Student: What are we starting from, and how does it sit on the target?

Tutor: The target is a ParB/Spo0J HTH domain-containing protein from Desulfamplus magnetovallimortis, and the binder is an 89-residue minibinder. All the structures and binding effects we discuss come from computer prediction, not from experiments.

Student: Here is the target sequence: MSFNKLCEREDLLVHPNTLSAAVKVSCQEKIFKDNNFDSTPLSYTHKKVLVRLEKPQIKINMAKKCIEKEWTTRELEDAIQKKLKSLKKPQEKSLIRTTQKYIKRIETVIEIVDNSDFSFKSEELERMSGTRRRELIKYANNLKNKINEIDLEDVSSNCESLIEELEKIEKEYKKNPPKRGRPSEKNAEMTDKN

And here is the starting binder: SEEERLERERKRLLKELDELQKAIDKADWSAFSPEMAKEIKKAMSNMVRVLKTELNEHGDEPVIKKAKKYTKFLKKLLEDIKEEAREAR

This is the structural model for those sequences.
């Protein structure tokens, strides 16, 4: 979708995500201008990805690297993802949100396993070309390795520990109710004030 | 009655959309270049117009639910635009 033409059909609704992205990229252009950074070498798709970096100096440094190294949009996305990971630590993680995310993803995997037909017959494998058999070996190994990287027992053990601690706290609350007035957990983040 | 509730909601949304269009027209767009402000205003105004047309043609529950969703989105987007203008100071 071109940045310069948001609404070609007046009888159609522009998708909310497209319009939101245009607003964010436009605000970003003002940040670049206010900091004397020339953003013209960047395509609109590069600018769209840069929006994810909130801090002006981090955004500008990443944009400069992208231009200098002539990154594709994909390469820029990868660099931004890595930067966002490093910025989250330590971060405001909601245990509830994390638990819900695990449940949703695991339900998806269960669905795939229940519905997939991962069976085979030797005759079918013999009919494949040698090249395709070697390719399948590669993908099967990758899948096996990814499954082995998942430590579901560690996640389950962490859930048990979390439940135990919460139940202990609930017991103590019944005996000695806590004083109200604890500040919101979200108000501690200095970088999100902006 | 249910039909009366839906008619009240339809009329309320039409009024909200009129006020939203006025707010779009009066907003401070100084955070944006004139060219981008024009394009974003056009897109938002087209959304308002399409939603109003649908509400006038089909005031049933699916259309009302869609209009509520998009009106809420547009209001939030306009607030984001206003916030950017304040921060530009």
């Amino acid at each position: 979708m071109s940045f310069n033409k948001l609404c070609e059909r007046e009888d159609l609704l522009v998708h909310p995500n497209t319009l939101s992205a245009a607003v964010k990229v436009s605000c970003q252009e003002k940040i670049f201008k206010d900091n004397n950074f020339d953003s013209t070498p960047l395509s609109y798709t590069h600018k769209k990805v840069l929006v994810r970096l909130e801090k002006p100096q981090i955004k500008i440094n990443m944009a400069k690297k992208c231009i200098e190294k002539e990154w594709t949009t994909r390469e820029l996305e990868d660099a931004i993802q890595k930067k966002l990971k490093s910025l989250k630590k330590p971060q405001e993680k909601s245990l509830i949100r994390t638990t819900q995310k695990y449940i949703k993803r695991i339900e998806t995997v269960i669905e795939i396993v229940d519905n997939s037909d991962f069976s085979f017959k030797s005759e079918e494998l013999e009919r494949m070309s040698g090249t395709r058999r070697r390719e399948l070996i590669k993908y099967a190994n990758n899948l096996k390795n990814k499954i082995n990287e998942i430590d579901l027992e560690d996640v389950s053990s962490n859930c048990e520990s979390l439940i135990e601690e919460l139940e202990k706290i609930e017991k103590e609350y019944k005996k000695n109710p806590p004083k109200r007035g604890r500040p919101s957990e979200k108000n501690a983040e200095m970088t999100d004030k902006n | 009655s249910e039909e009366e509730r839906l008619e009240r909601e339809r009329k309320r949304l039409l009024k909200e959309l009129d006020e939203l269009q006025k707010a779009i027209d009066k907003a401070d767009w100084s955070a944006f270049s004139p060219e981008m402000a024009k394009e974003i205003k056009k897109a938002m105004s087209n959304m308002v117009r399409v939603l109003k047309t649908e509400l006038n043609e089909h005031g049933d529950e699916p259309v009302i639910k869609k209009a509520k969703k998009y009106t809420k989105f547009l209001k939030k987007l306009l607030e984001d635009i206003k916030e950017e203008a304040r921060e530009a100071r």

Tutor: The binder engages through its second and third helices and a loop. Along helix 2, M36, I40, A43, N46, M47 and V50 cover target residues including F3, L6, C7, L13, L19 and V23, while R49 hydrogen-bonds to the backbone of target E10. On helix 3, Y70, F73, L77, I81 and E84 run from target L13 past P16, L19 and V23 to C27. The loop's F32 rests on target V23, S26 and C27. This design is our first parent sequence, the best so far against which a candidate is compared.

Student: What does N46L do?

Tutor: Predicted affinity falls sharply. Binder N46, on helix 2, lies against target C7 and E10, and with leucine there is no reliable pose. A polar amide may suit the neighborhood of a glutamate better than a hydrocarbon does.

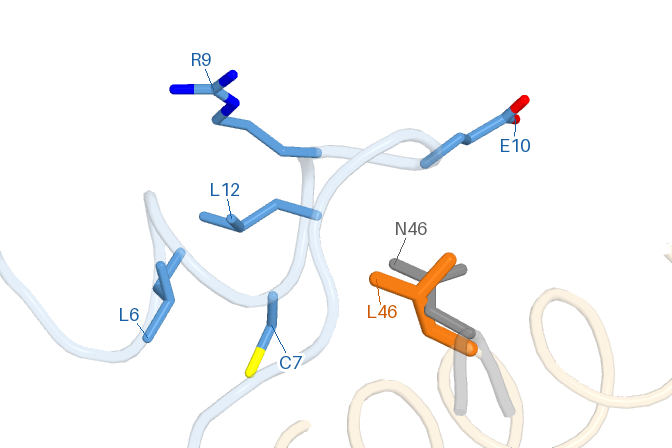
N46L near target C7 and E10, with the old side chain gray, the new one orange and target residues blue. In every panel, a dashed line is a polar contact in that particular model; the discussion ignores those that don't recur across predictions.

Student: How about V50T with F73L?

Tutor: That candidate is far inferior by the score. Binder V50 contacts target D11 and L13, and F73 covers P16 and L19. Threonine adds polarity and leucine removes a broad ring, so either could explain why the placement becomes uncertain.

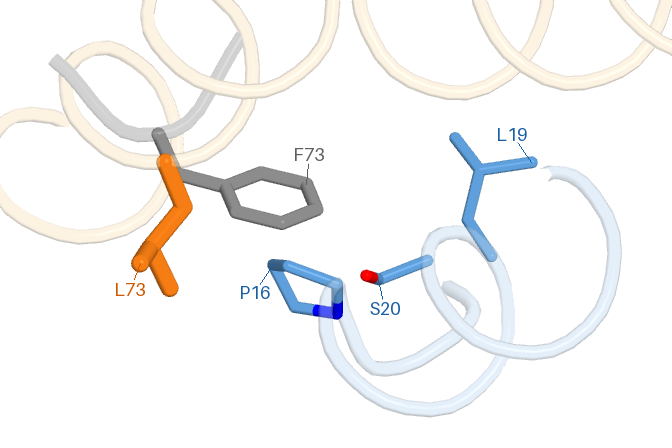
F73L beside target P16, L19 and S20.

Student: What about M44R, M47Q and F73Y together?

Tutor: The calculation strongly disfavors them, and no trustworthy complex emerges. Binder M44 grazes target L19, M47 sits on L13, V14 and L19, and F73 also meets L19. Each substitution brings a polar or charged group toward that nonpolar patch, a plausible shared cost.

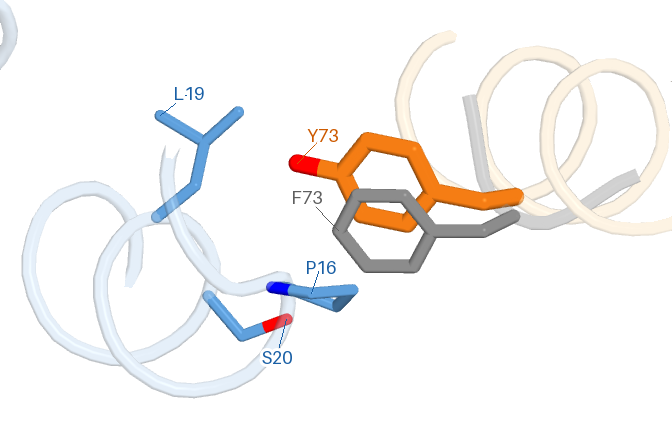
F73Y laid onto the parent's pose, with target P16, L19 and S20.

Student: And M36N with E39M, both on helix 2?

Tutor: Predicted affinity is essentially unchanged. Binder position 36 keeps target S26 but lets go of F3. Position 39 trades faint contact with target N4, K5 and L6 for firmer packing on N4. Elsewhere, binder N46 loses target C7 and V50 loses D11. Gains and losses may cancel, so the parent sequence stays.

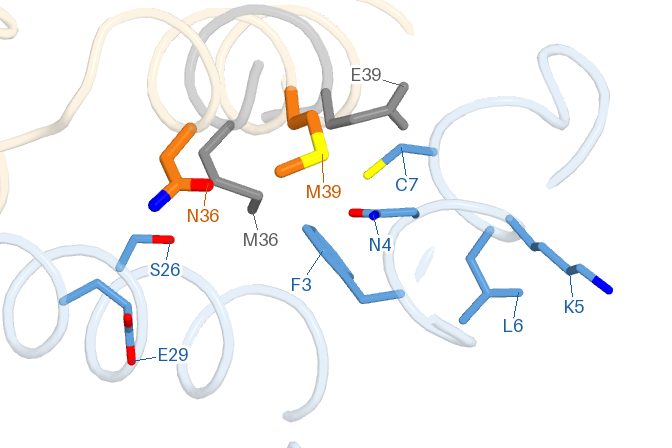
E39M and M36N with target F3, N4 and S26.

Student: What happens with S30M and F73Y?

Tutor: Predicted affinity decreases steeply, with no dependable pose. Binder S30, in the loop, only brushes target K30. Tyrosine keeps the ring of F73 but adds a hydroxyl near target P16 and L19, which may fit poorly, although the bulkier methionine could also be responsible.

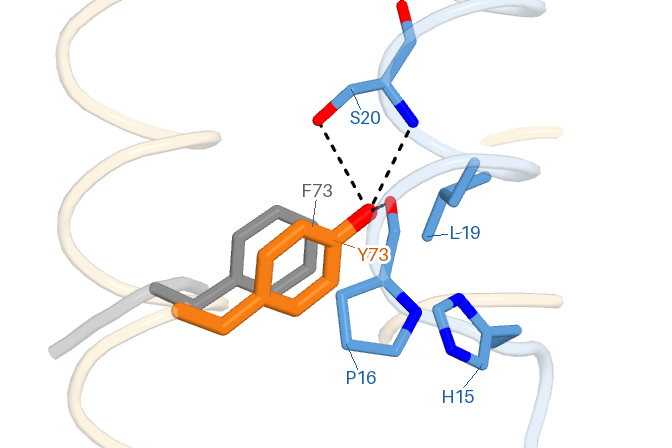
F73Y with target H15, P16, L19 and S20.

Student: Suppose we combine A31L, K42L and N46Y.

Tutor: The result is much inferior by the score. Binder A31 is just within reach of target S26 and K30, while K42 skims C7 and E10, where N46 rests. The substituted binder has no clear placement. Losing the lysine's charge near target E10 could matter, as could again replacing the small amide at 46.

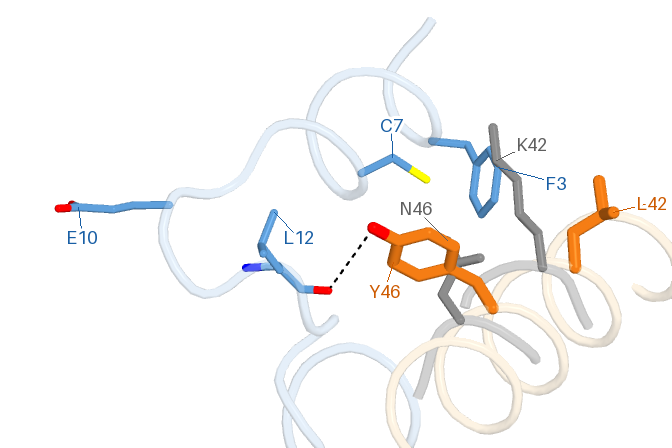
N46Y and K42L near target C7 and E10.

Student: How do E39T and L77F fare?

Tutor: They are heavily disfavored by the calculation. Binder E39 is peripheral, by target N4, K5 and L6, whereas L77 on helix 3 fits against L19 and V23. A rigid ring might crowd that spot, but without a credible pose this is only an inference.

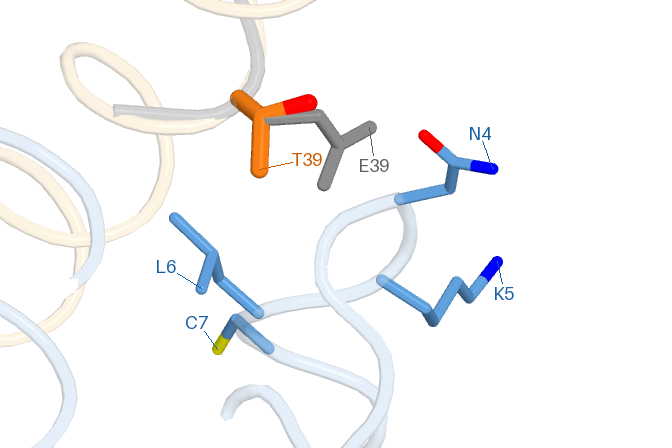
E39T laid onto the parent's pose, with target N4, K5, L6 and C7.

Student: What about M44F alone?

Tutor: Predicted affinity falls a long way, and the docking becomes unreliable. Binder M44 hardly reaches target L19, so its contacts don't explain the loss. Perhaps the flexible methionine fits a space that accommodates neither this ring nor the earlier arginine.

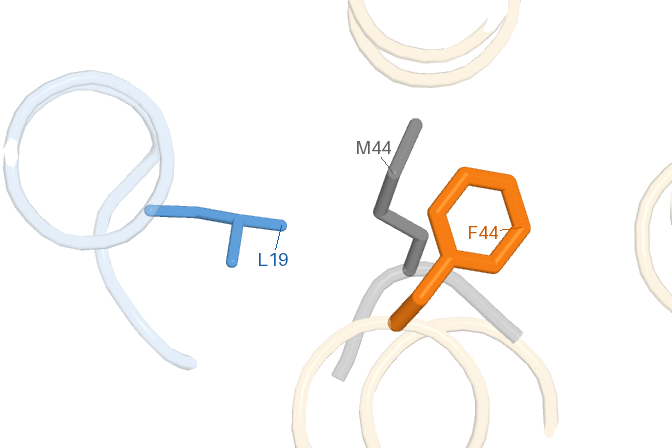
M44F beside target L19.

Student: And E39K, Y70L and E84D?

Tutor: This candidate is far inferior by the score and has no settled pose. Binder position 39 reverses charge near target K5, position 70 loses the ring covering L13 and P16, and position 84 shortens beside C27. Their effects can't be separated.

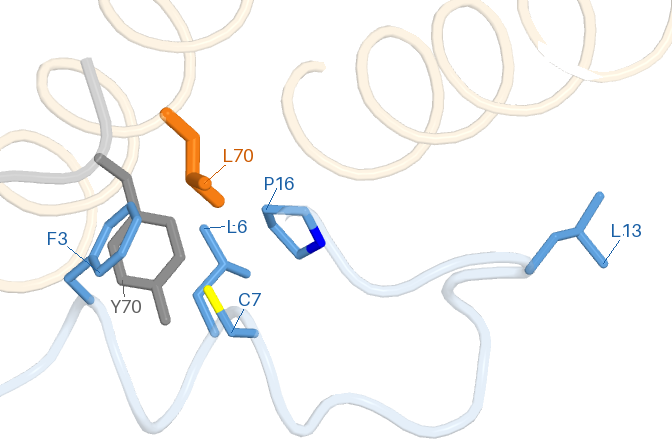
Y70L with target residues including L13 and P16.

Student: What do M36L, M47L and E84R give?

Tutor: A large decrease in predicted affinity, with the binder's position left in doubt. Binder M36 lies on target F3 and S26, M47 on L13, V14 and L19, and E84 on C27. Branched leucines may not mold to these surfaces as methionines do, and arginine might be repelled by target K24.

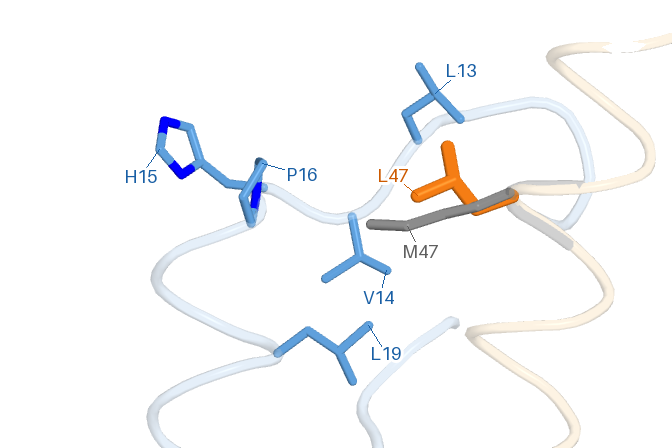
M47L laid onto the parent's pose, with target L13, V14 and L19.

Student: How about F73L with A88Y?

Tutor: The calculation disfavors it by a wide margin. Binder A88, late in helix 3, has only glancing contact with target K30, and F73 again gives up its ring over P16 and L19. No convincing complex forms. Position 73 is a recurring suspect, though it never changes alone.

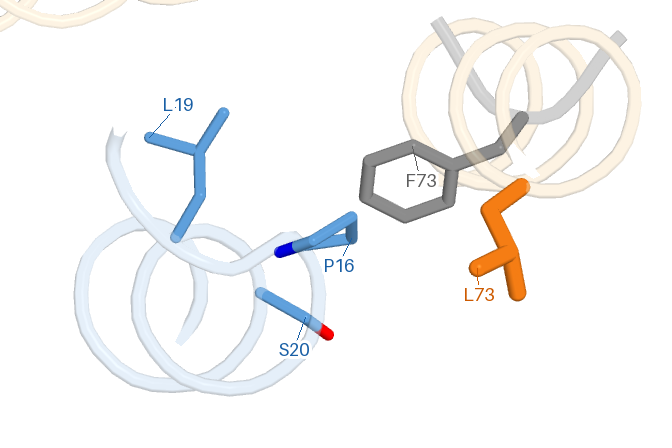
F73L near target P16, L19 and S20.

Student: What if E39D and E84D shorten two glutamates?

Tutor: Predicted affinity decreases, less drastically. Binder D39 now rests on target C7, and D84 keeps C27. Binder I40 and A43 pick up target F3, while N46 loses C7 and V50 loses D11. The charges are preserved, so reach or fit may be the issue, but the contacts don't single out a cause.

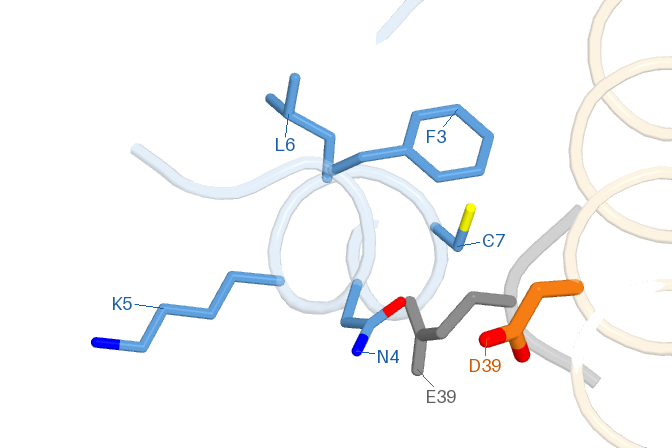
E39D with target F3, N4, K5, L6 and C7.

Student: And E84M on its own?

Tutor: Predicted affinity rises. Where binder E84 meets only target C27, methionine also reaches V23 and K24. A long, uncharged side chain probably suits the valine, the cysteine and the lysine's hydrocarbon stem better than the charged residues tried here. This candidate becomes the parent sequence.

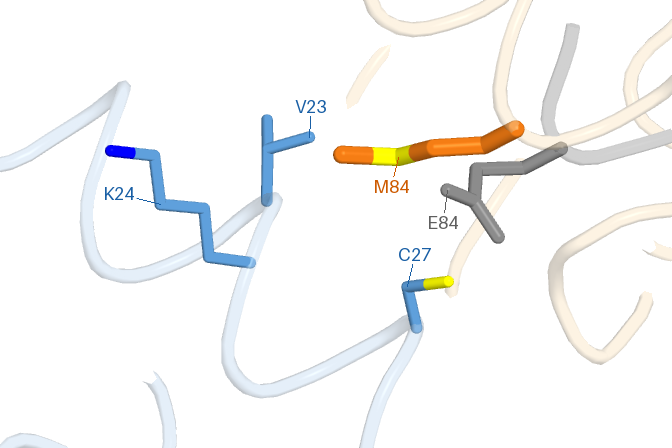
E84M with target V23, K24 and C27.

Student: On that parent, what do E35Q and M36N do?

Tutor: They are favored by the calculation, and both carry forward. Binder E35 grazes target N4, whereas Q35 has no persistent contact. N36 touches target F3 and S26, as methionine does. The contacts don't account for the gain, and since M36N also appears in a neutral pair, we can't credit it alone.

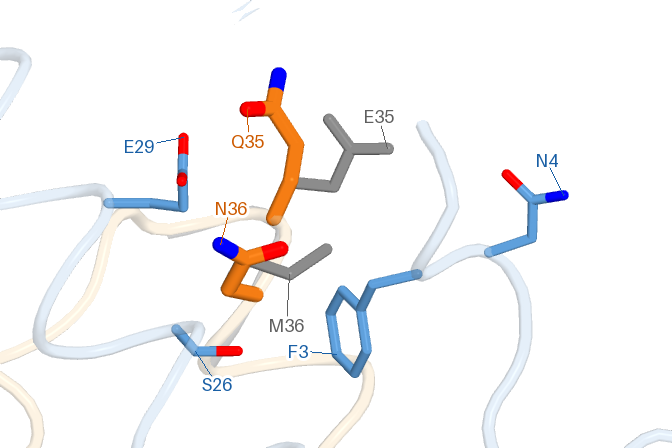
M36N and E35Q with target F3, N4, S26 and E29.

Student: What about adding S33L, A43T and E54M?

Tutor: That candidate is superior by the score and becomes the parent sequence. In the binder's loop, S33 merely brushes target K30, but leucine packs against K30 and K33, presumably along their hydrocarbon stems. Binder position 43 shifts from target L6 to L19, and position 54 goes from no lasting contact to a light touch on L13. Added nonpolar contact may explain the gain, which belongs to the trio.

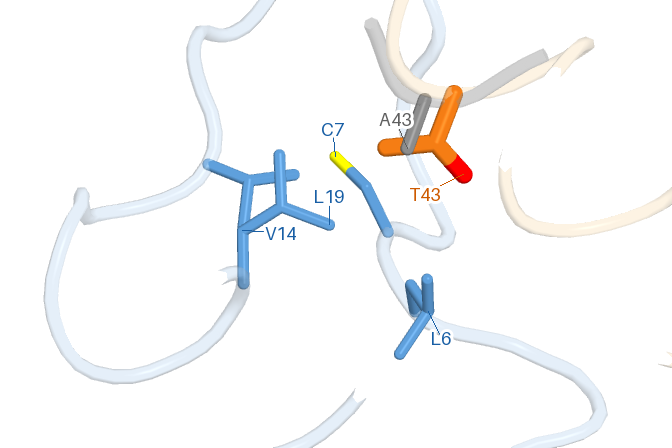
A43T with target L6, C7, V14 and L19.

Student: How do E39Y and F73L compare with that?

Tutor: Predicted affinity falls markedly. Binder Y39 packs on target N4 and C7, where glutamate only skims F3 and N4, and binder L77 gains target S20. But L73 keeps only target P16 and loses L19. That suggests new contacts elsewhere don't make up for the ring's coverage, though tyrosine may carry its own cost.

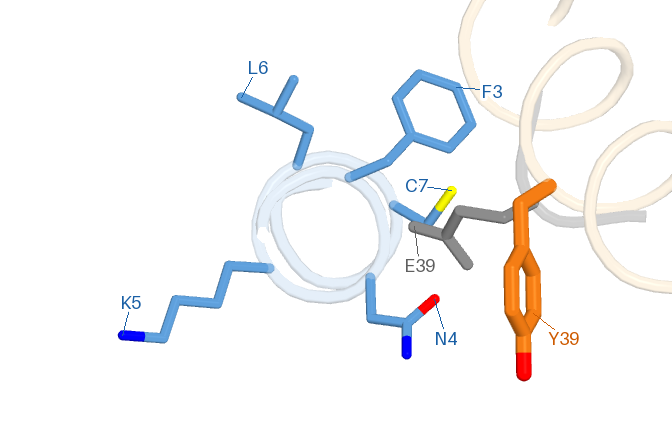
E39Y with target F3, N4, K5, L6 and C7.

Student: And N36I with F73I?

Tutor: They are strongly disfavored by the calculation, leaving no reliable pose. Binder N36 loses its polar amide beside target S26, and isoleucine offers P16 and L19 a smaller, branched surface in place of the ring of F73. Either could contribute.

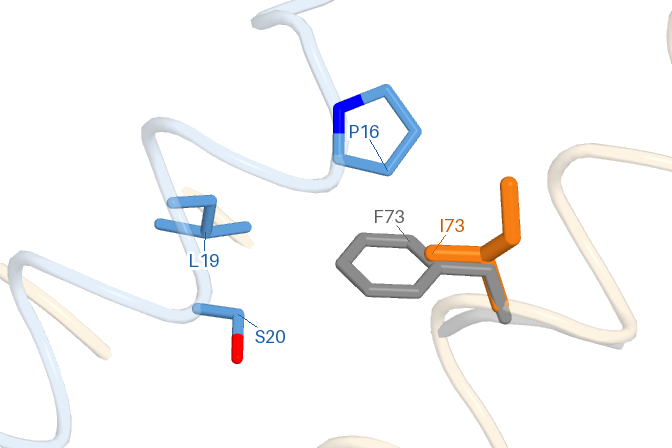
F73I beside target P16, L19 and S20.

Student: Which design is best overall?

Tutor: The one carrying S33L, E35Q, M36N, A43T, E54M and E84M. It is far superior to the start by the score, and its interface is predicted with confidence. Its sequence is: SEEERLERERKRLLKELDELQKAIDKADWSAFLPQNAKEIKKTMSNMVRVLKTMLNEHGDEPVIKKAKKYTKFLKKLLEDIKEMAREAR

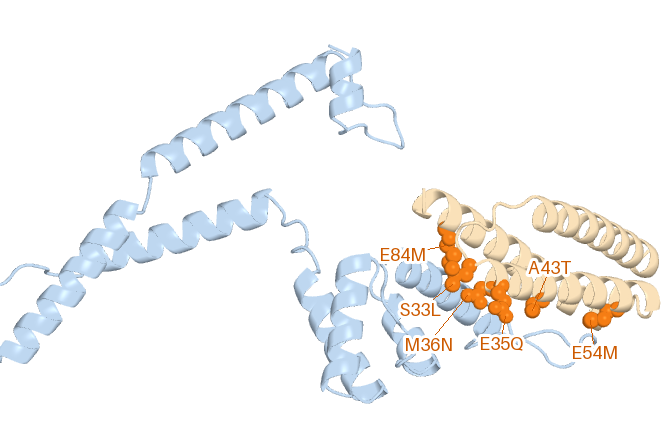
The whole final complex, with the target pale blue, the binder pale orange and side chains that differ from the start as orange spheres.

Student: So what does this target want from a binder?

Tutor: The predictions favor nonpolar coverage from the target's L13 and V14 loop along the helical P16, L19, V23 and C27. The binder supplies it with aromatic F32, Y70 and F73 and with I40, M47, V50, L51, L77 and I81. A long, uncharged methionine at binder 84 is the one gain isolated to a single substitution. Leucine at 33 against the target's lysines, asparagine at 36 by target S26 and threonine at 43 by L19 are favored as parts of groups. Binder R49 forms a salt bridge with target E10 in the final model.

The predictions argue against N46L and M44F, each costly alone. They also favor keeping phenylalanine at 73, since every candidate with leucine, isoleucine or tyrosine there does much worse, albeit alongside other substitutions. More tentatively, avoid replacing M47, shrinking Y70, enlarging L77 or bringing polar groups into the nonpolar center.